The target is a DUF1795 domain-containing protein from Chryseobacterium. Its binding site spans a set of strands, a neighbouring helix and the surrounding loops, and mixes nonpolar surface with polar and charged side chains. The binder is a helical minibinder of 64 residues.

Target sequence: MIKKLSLLFFFSIFFWSSAQKADSLQIDFPDKYKLKLANSKENMQMKVLEYIPENENWENYSIIITKLTMKNTASLPMQTLFDYHKKMAEEKVVNLKVTEISRNKEGEKEYKLFTMEADAYKDAAGTESQVYYFIKGNQDIILCIAAIKQKKLPAEFIEEWSNIFLKSRIIK

Starting binder sequence: ELISAEELAEFVKQSPNRTAKMALFFSYAAMKKASNRLARAARGDDSDDDEDDEEDIRFLSEDI

Computed backbone of the complex, before any changes:
């Protein structure tokens, strides 16, 4: 009796624990941007959160932060994700420049941090250039992007958002 | 299993911003390519079907 009950209890706990939610990345936004969640959507593969300054709109935002969770992707090679993002971006923008800022050392928490600068969209007016951050969590790969409507990112912007992303933490 | 190309296109349309739209398409493309390559390797199949996958993804990205 007690043996069987203890076994069922352990199985129930295991089953409950394995149904836990996906990884969540905590990013500490600087107060000066007054960033507010402006869009949130989710399907079976991806969850997307988009942030712009609270007093701005979709036509005139000065900065946008995108947090994209790729569900159940932690086993996928991060280099493949990077290579295909670069390949696809080259097809959509004029004069793409991709610059690596840093990446994990062997055996450390896997991440890639880089910039993508573009002179223009091929099929639309304007451009956005970005600080791009891939990080591998326990279950997911998470992509964070800080983007502004400029061809070239100011060095201070790159330094600021690189530091913000590198300080971010996966929360269980 | 990945959602269909049509489901992705509808999901992407809900994003009002090109950076997010591009990130969604590129992430889906990368997940599909990586998954297909792992599946082919697990079967011992060294054939490369990247052209078909790239065509489907490029077609979807025309709506960005």
């Amino acid at each position: 009796m007690i043996k069987k009950l203890s076994l069922l209890f352990f199985f129930s706990i295991f089953f409950w624990s394995s149904a836990q939610k996906a990884d969540s990345l905590q990013i500490d936004f600087p107060d000066k941007y007054k960033l507010k969640l402006a869009n949130s959507k989710e399907n079976m593969q991806m969850k997307v959160l988009e942030y712009i300054p609270e007093n701005e709109n979709w036509e005139n935002y000065s900065i946008i932060i995108t947090k994209l969770t790729m569900k159940n992707t932690a086993s996928l090679p991060m280099q493949t994700l990077f290579d295909y993002h670069k390949k696809m971006a080259e097809e959509k923008v004029v004069n793409l420049k991709v610059t690596e800022i840093s990446r994990n050392k062997e055996g450390e928490k896997e991440y890639k941090l880089f910039t993508m600068e573009a002179d223009a969209y091929k099929d639309a007016a304007g451009t956005e250039s970005q600080v791009y951050y891939f990080i591998k969590g326990n279950q997911d790969i998470i992509l964070c992007i800080a983007a502004i409507k400029q061809k070239k990112l100011p060095a201070e912007f790159i330094e600021e958002w690189s530091n913000i992303f590198l300080k971010s933490r996966i929360i269980k | 299993e990945l959602i269909s190309a049509e489901e992705l296109a509808e999901f992407v349309k809900q994003s009002p911003n090109r950076t997010a739209k591009m990130a969604l398409f590129f992430s889906y493309a990368a997940m599909k390519k990586a998954s297909n390559r792992l599946a082919r390797a697990a079967r011992g199949d060294d054939s490369d079907d990247d052209e078909d996958d790239e065509e489907d993804i490029r077609f979807l990205s025309e709506d960005i």

All structures and binding effects described here are computed, and none has been measured. Each candidate makes substitutions in the working design, meaning the best binder so far, and is compared with it.

What does A34E do in the binder's second helix?

Prediction: A34E ranks far better and becomes the working design. Alanine rests against target L76 and T80, whereas glutamate lies against L76 and P77. Farther away, binder T19 gains hydrogen bonds to target E128 and Q130, and binder N17 switches its hydrogen bond from target Y61 to E50. The longer side chain may seat the helix more favorably.

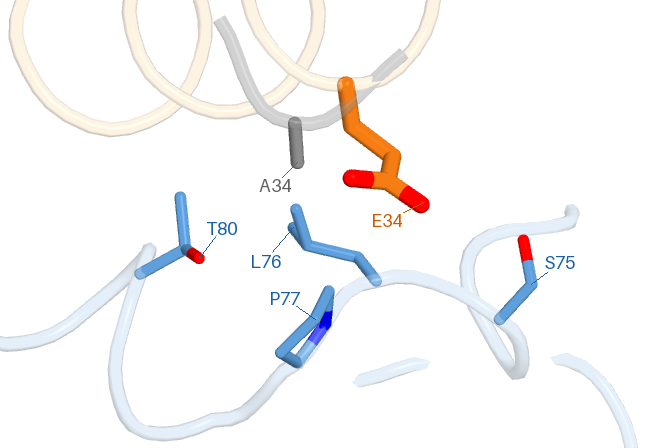
A34E beside target S75, L76, P77 and T80, with the old side chain gray, the new one orange and target residues blue. Only one of the repeated predictions is pictured each time, with dashes for its possible hydrogen bonds; the text follows the consensus of the predictions, so the two can differ.

How does S15F/F26A fare?

Prediction: S15F/F26A improves predicted binding and is carried forward. In the loop before the second helix, serine's hydrogen bonds to target K41 and E50 give way to a ring packed against K41, V48 and E50. Within that helix, binder A26 still meets target H85 and M88 but does not reach A89. Burying the new ring may help, although the two effects cannot be separated.

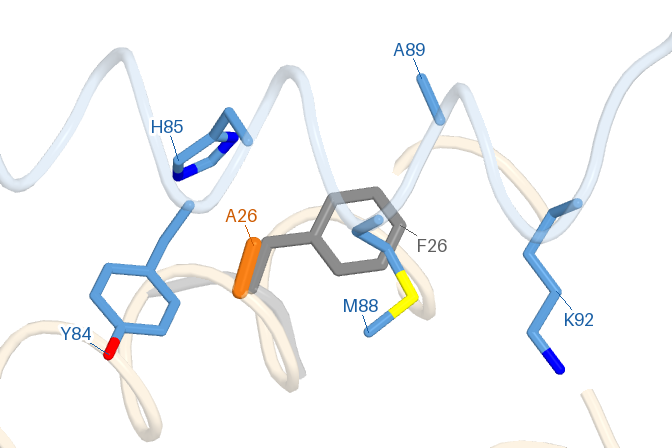
F26A with target H85, M88 and A89.

What follows from R18K/S27A, both in the second helix?

Prediction: R18K/S27A ranks about the same, so the working design stands. Lysine leans on target Y121 as arginine does. Alanine keeps serine's contacts with target M46 and M70 but cannot hydrogen bond to H85, which suggests that this bond is dispensable.

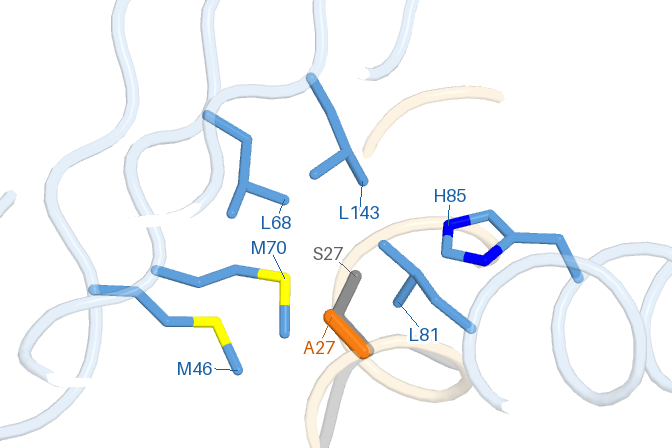
S27A among target M46, M70 and H85.

What happens with P16F/T19H?

Prediction: P16F/T19H ranks far worse and is dropped. In the working design, loop residue P16 touches target W58, while T19, early in the second helix, hydrogen bonds to target E128 and Q130 and sits against I145. The candidate cannot be placed reliably on the target. Histidine may be too bulky for threonine's niche, but the phenylalanine could also be responsible.

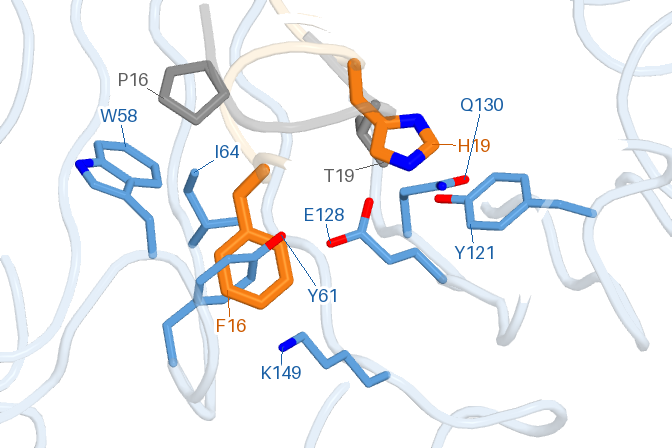
P16F/T19H laid onto the earlier design's pose, near target W58, E128 and Q130.

How does M22Q/D53V, spanning the second and third helices, compare?

Prediction: M22Q/D53V outperforms the working design in silico and replaces it. Glutamine retains methionine's contacts with target M88 and K92, losing A89. Binder D53 has no consistent partner, but valine settles against target Y84, which binder A26 and I57 now also meet. Nonpolar cover for that tyrosine is a plausible source of the gain, though neither substitution is tested alone.

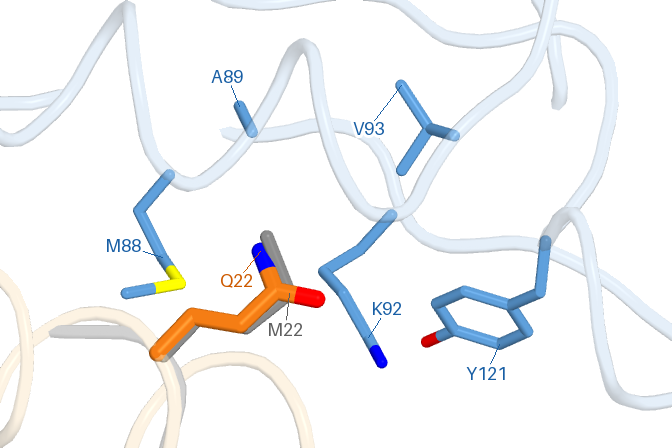
M22Q next to target M88, A89 and K92.

What about N17R/R18W, where the loop enters the second helix?

Prediction: Predicted affinity decreases with N17R/R18W, and the pair is set aside. Binder N17 hydrogen bonds to target Y61 and E128, whereas arginine only lies against W58 and Y61. Tryptophan at position 18 keeps target Y121 and adds V93, but gives up a salt bridge to D123. The new packing apparently fails to repay the lost polar interactions.

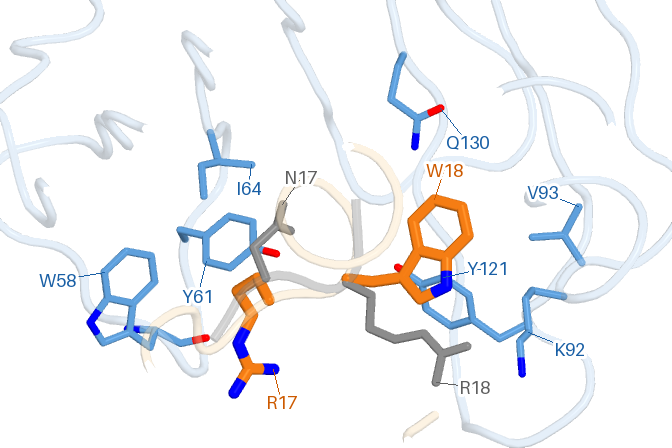
N17R/R18W with target W58, Y61, V93 and Y121.

Does P16K/S61Q change the ranking?

Prediction: P16K/S61Q leaves it essentially unchanged and is not adopted. Lysine preserves proline's contact with target W58. In the third helix, glutamine keeps the backbone hydrogen bond to target K92 and adds others to E91 and the backbone of M88. These may gain little because they replace bonds to water.

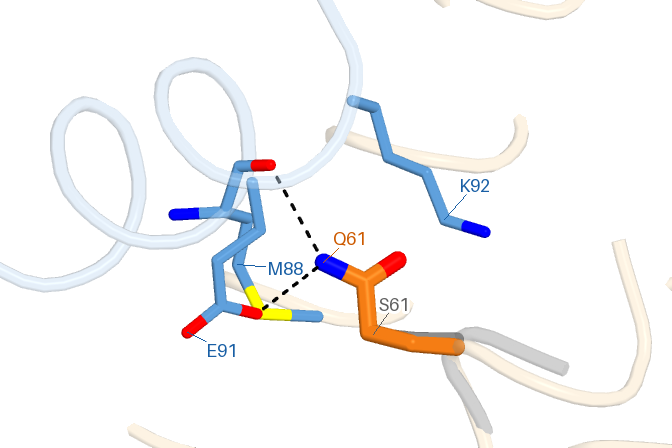
S61Q beside target M88, E91 and K92.

What is the effect of N17H/L38I?

Prediction: N17H/L38I is predicted to be harmless, but offers no advantage and is not kept. Histidine loses the hydrogen bond to target Y61 while preserving the one to E128 and the contact with I64. At position 38 in the second helix, both leucine and isoleucine merely graze target S75.

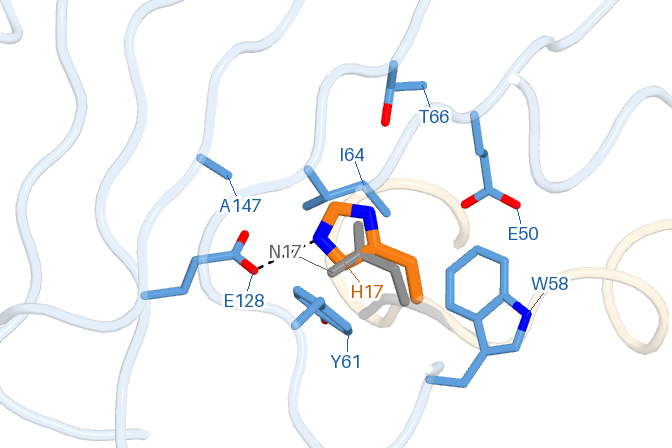
N17H among target Y61, I64 and E128.

Where does A30Q/E54R rank?

Prediction: A30Q/E54R ranks worse, leaving the working design in place. In the second helix, glutamine keeps alanine's contacts with target L76, T80, L81 and Y84 and adds a hydrogen bond to the P77 backbone, while binder E34 loses hold of target S75. In the third helix, arginine replaces a salt bridge to target K87 with neighbouring positive charges. Repulsion is a likely cost, and crowding at position 30 may contribute.

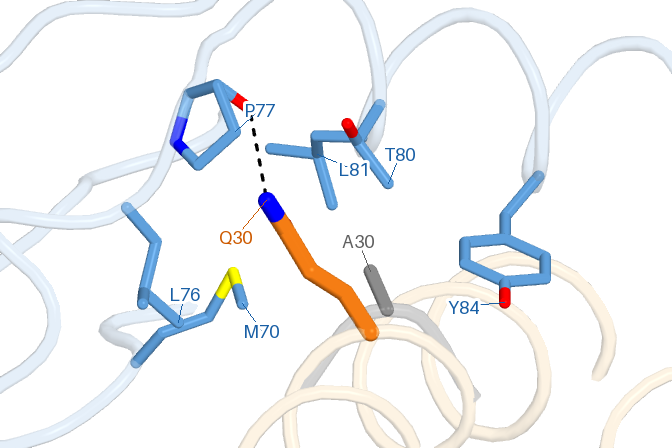
A30Q with target L76, P77, T80, L81 and Y84.

What do the tyrosines of F15Y/R18Y bring?

Prediction: F15Y/R18Y is predicted to impair binding and is discarded. Binder F15 lies across target K41, V48 and E50, but tyrosine contacts N39 instead, perhaps because its hydroxyl fits poorly in the original spot. Binder Y18 rests on target K92 and Y121 without arginine's salt bridge to D123. Either loss could account for the decline.

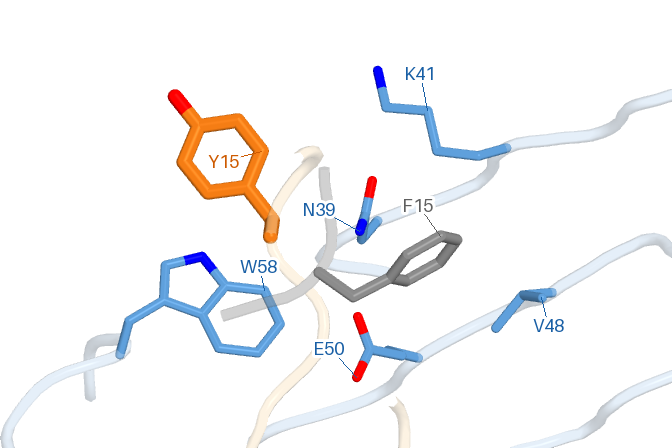
F15Y near target N39, K41, V48 and E50.

How does N17H behave alone?

Prediction: N17H is about level with the working design, which keeps its asparagine. Histidine again touches target I64 and hydrogen bonds to E128 but not Y61. The bond to Y61 therefore seems optional when another polar partner is available.

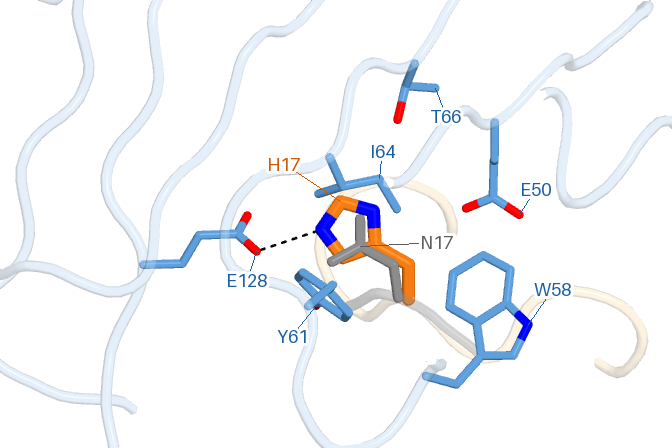
N17H with target E50, Y61, I64 and E128.

And N17I at the same position?

Prediction: Predicted affinity decreases sharply with N17I, which is rejected. The isoleucine side chain cannot hydrogen bond to target Y61 or E128, and in the modelled complex it leaves I64 for K92. Binder T19 also loses target Q130. Together with the histidine result, this suggests that a compact polar side chain here helps hold the loop in position.

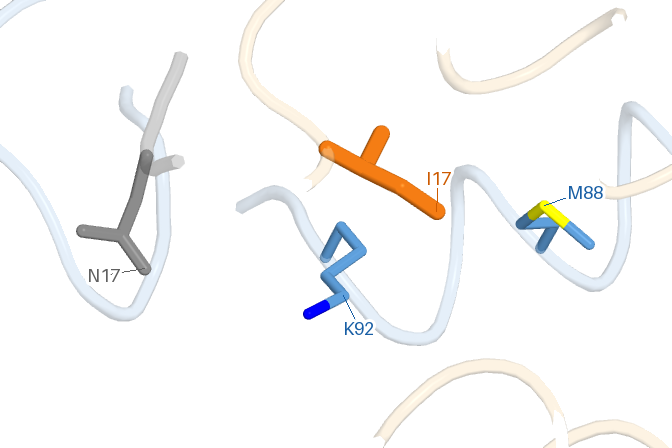
N17I near target M88 and K92, with the old binder laid onto the new pose.

What comes of shortening two second-helix residues with Q22S/A26G?

Prediction: Q22S/A26G is roughly neutral in silico and is not carried forward. Binder Q22 packs against target M88 and K92, and binder A26 against target Y84 and H85, whereas their replacements only skim that helix. Binder N17 meanwhile trades its hydrogen bonds to target Y61 and E128 for one to E50. Close packing at positions 22 and 26 appears inessential.

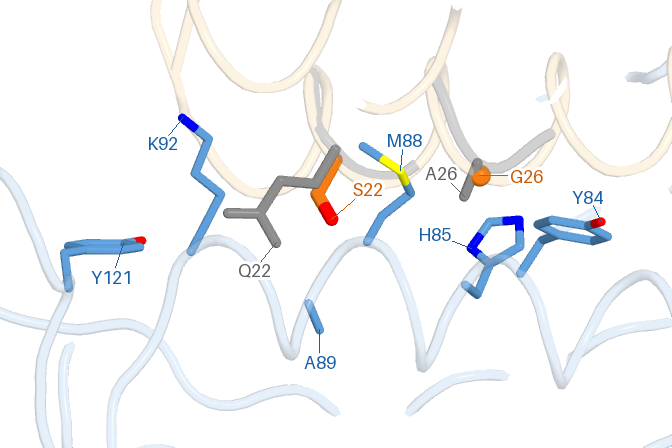
Q22S/A26G facing target Y84, H85, M88, A89 and K92.

How is binding affected by P16I/M31D?

Prediction: P16I/M31D is predicted to be very harmful and is dropped. Beforehand, binder P16 meets target W58, and binder M31 reaches from the second helix to target Q45, M46, M70 and T73. No dependable bound arrangement emerges afterwards. Burying a charged aspartate beside methionines would probably be costly, though losing proline's rigidity may also matter.

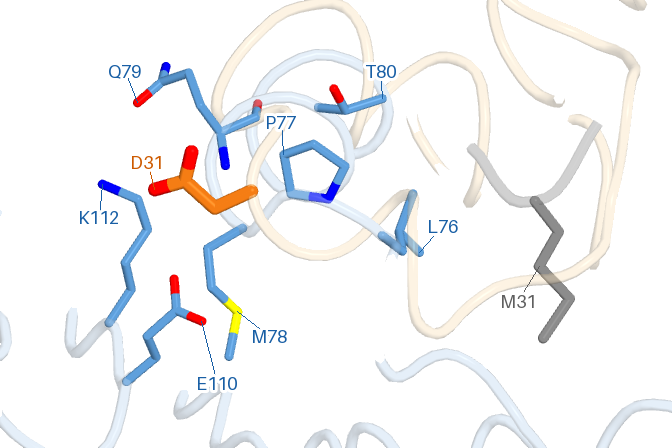
M31D laid onto the earlier design's pose, with target L76, P77, M78 and T80.

What does F25V do in the second helix?

Prediction: F25V is predicted to be helpful and joins the working design. Both side chains contact target M88. Elsewhere, binder F11 gains target V48 and binder M31 loses target M46. These small shifts do not clearly explain the improvement.

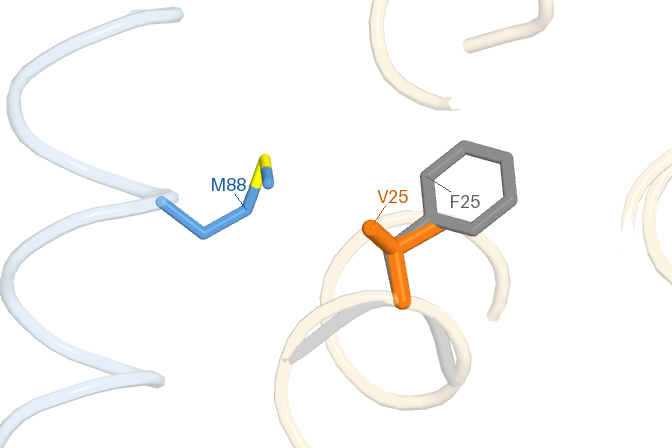
F25V beside target M88.

What results from A20T/A26G in that same helix?

Prediction: A20T/A26G makes no appreciable difference to the ranking and is not retained. Binder A20 scarcely reaches target E50 and T66, while threonine packs against and hydrogen bonds to both. Glycine loosens the contact with target Y84 and H85. The effects may each be small, or they may cancel.

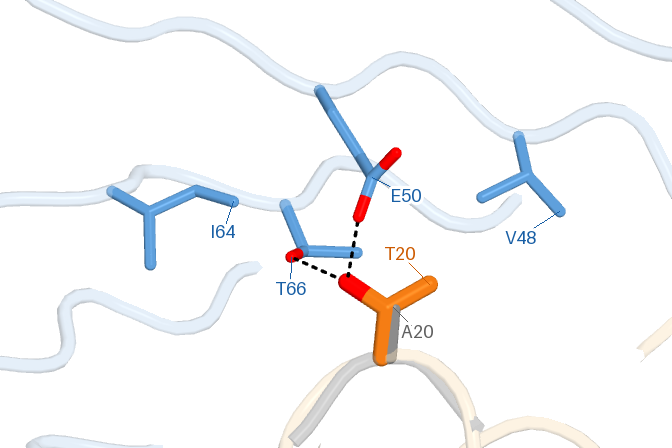
A20T among target V48, E50, I64 and T66.

Which design ranks best overall?

The design carrying S15F/M22Q/F25V/F26A/A34E/D53V ranks far better than the start, and its interface is predicted with confidence.

Final binder sequence: ELISAEELAEFVKQFPNRTAKQALVASYAAMKKESNRLARAARGDDSDDDEDVEEDIRFLSEDI

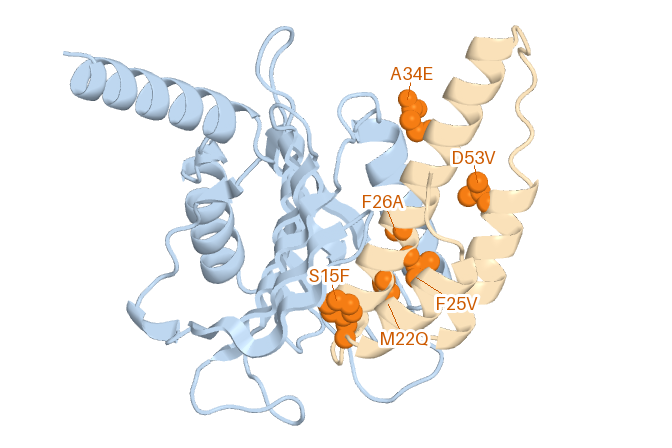
The whole final complex, with the target pale blue, the binder pale orange and side chains that differ from the start as orange spheres.

What does this target want from a binder?

Over the target's strands, the predictions favor nonpolar packing beside a polar anchor. Binder F11, F15 and L24 gather around target V48. Binder position 17 suits asparagine or histidine, both able to hydrogen bond to target E128, while binder T19 bonds to target E128 and Q130. Arginine or lysine serves at position 18, against target Y121.

Along the target's helix and the loop before it, the clearest preference is glutamate at binder position 34, beside target S75 and L76. The favored design also places small nonpolar residues at positions 25, 26, 30 and 53 around target Y84 and M88, binder M31 against target M70, and binder E54 opposite target K87.

The predictions argue most directly against isoleucine at binder position 17. Paired substitutions also cast doubt on arginine at 17 or 54, aromatics at 18, tyrosine at 15, bulky nonpolar residues at 16, histidine at 19, glutamine at 30 and aspartate at 31. Candidates that add hydrogen bonds at positions 20 or 61 show no predicted gain, so extra contacts alone are a poor guide.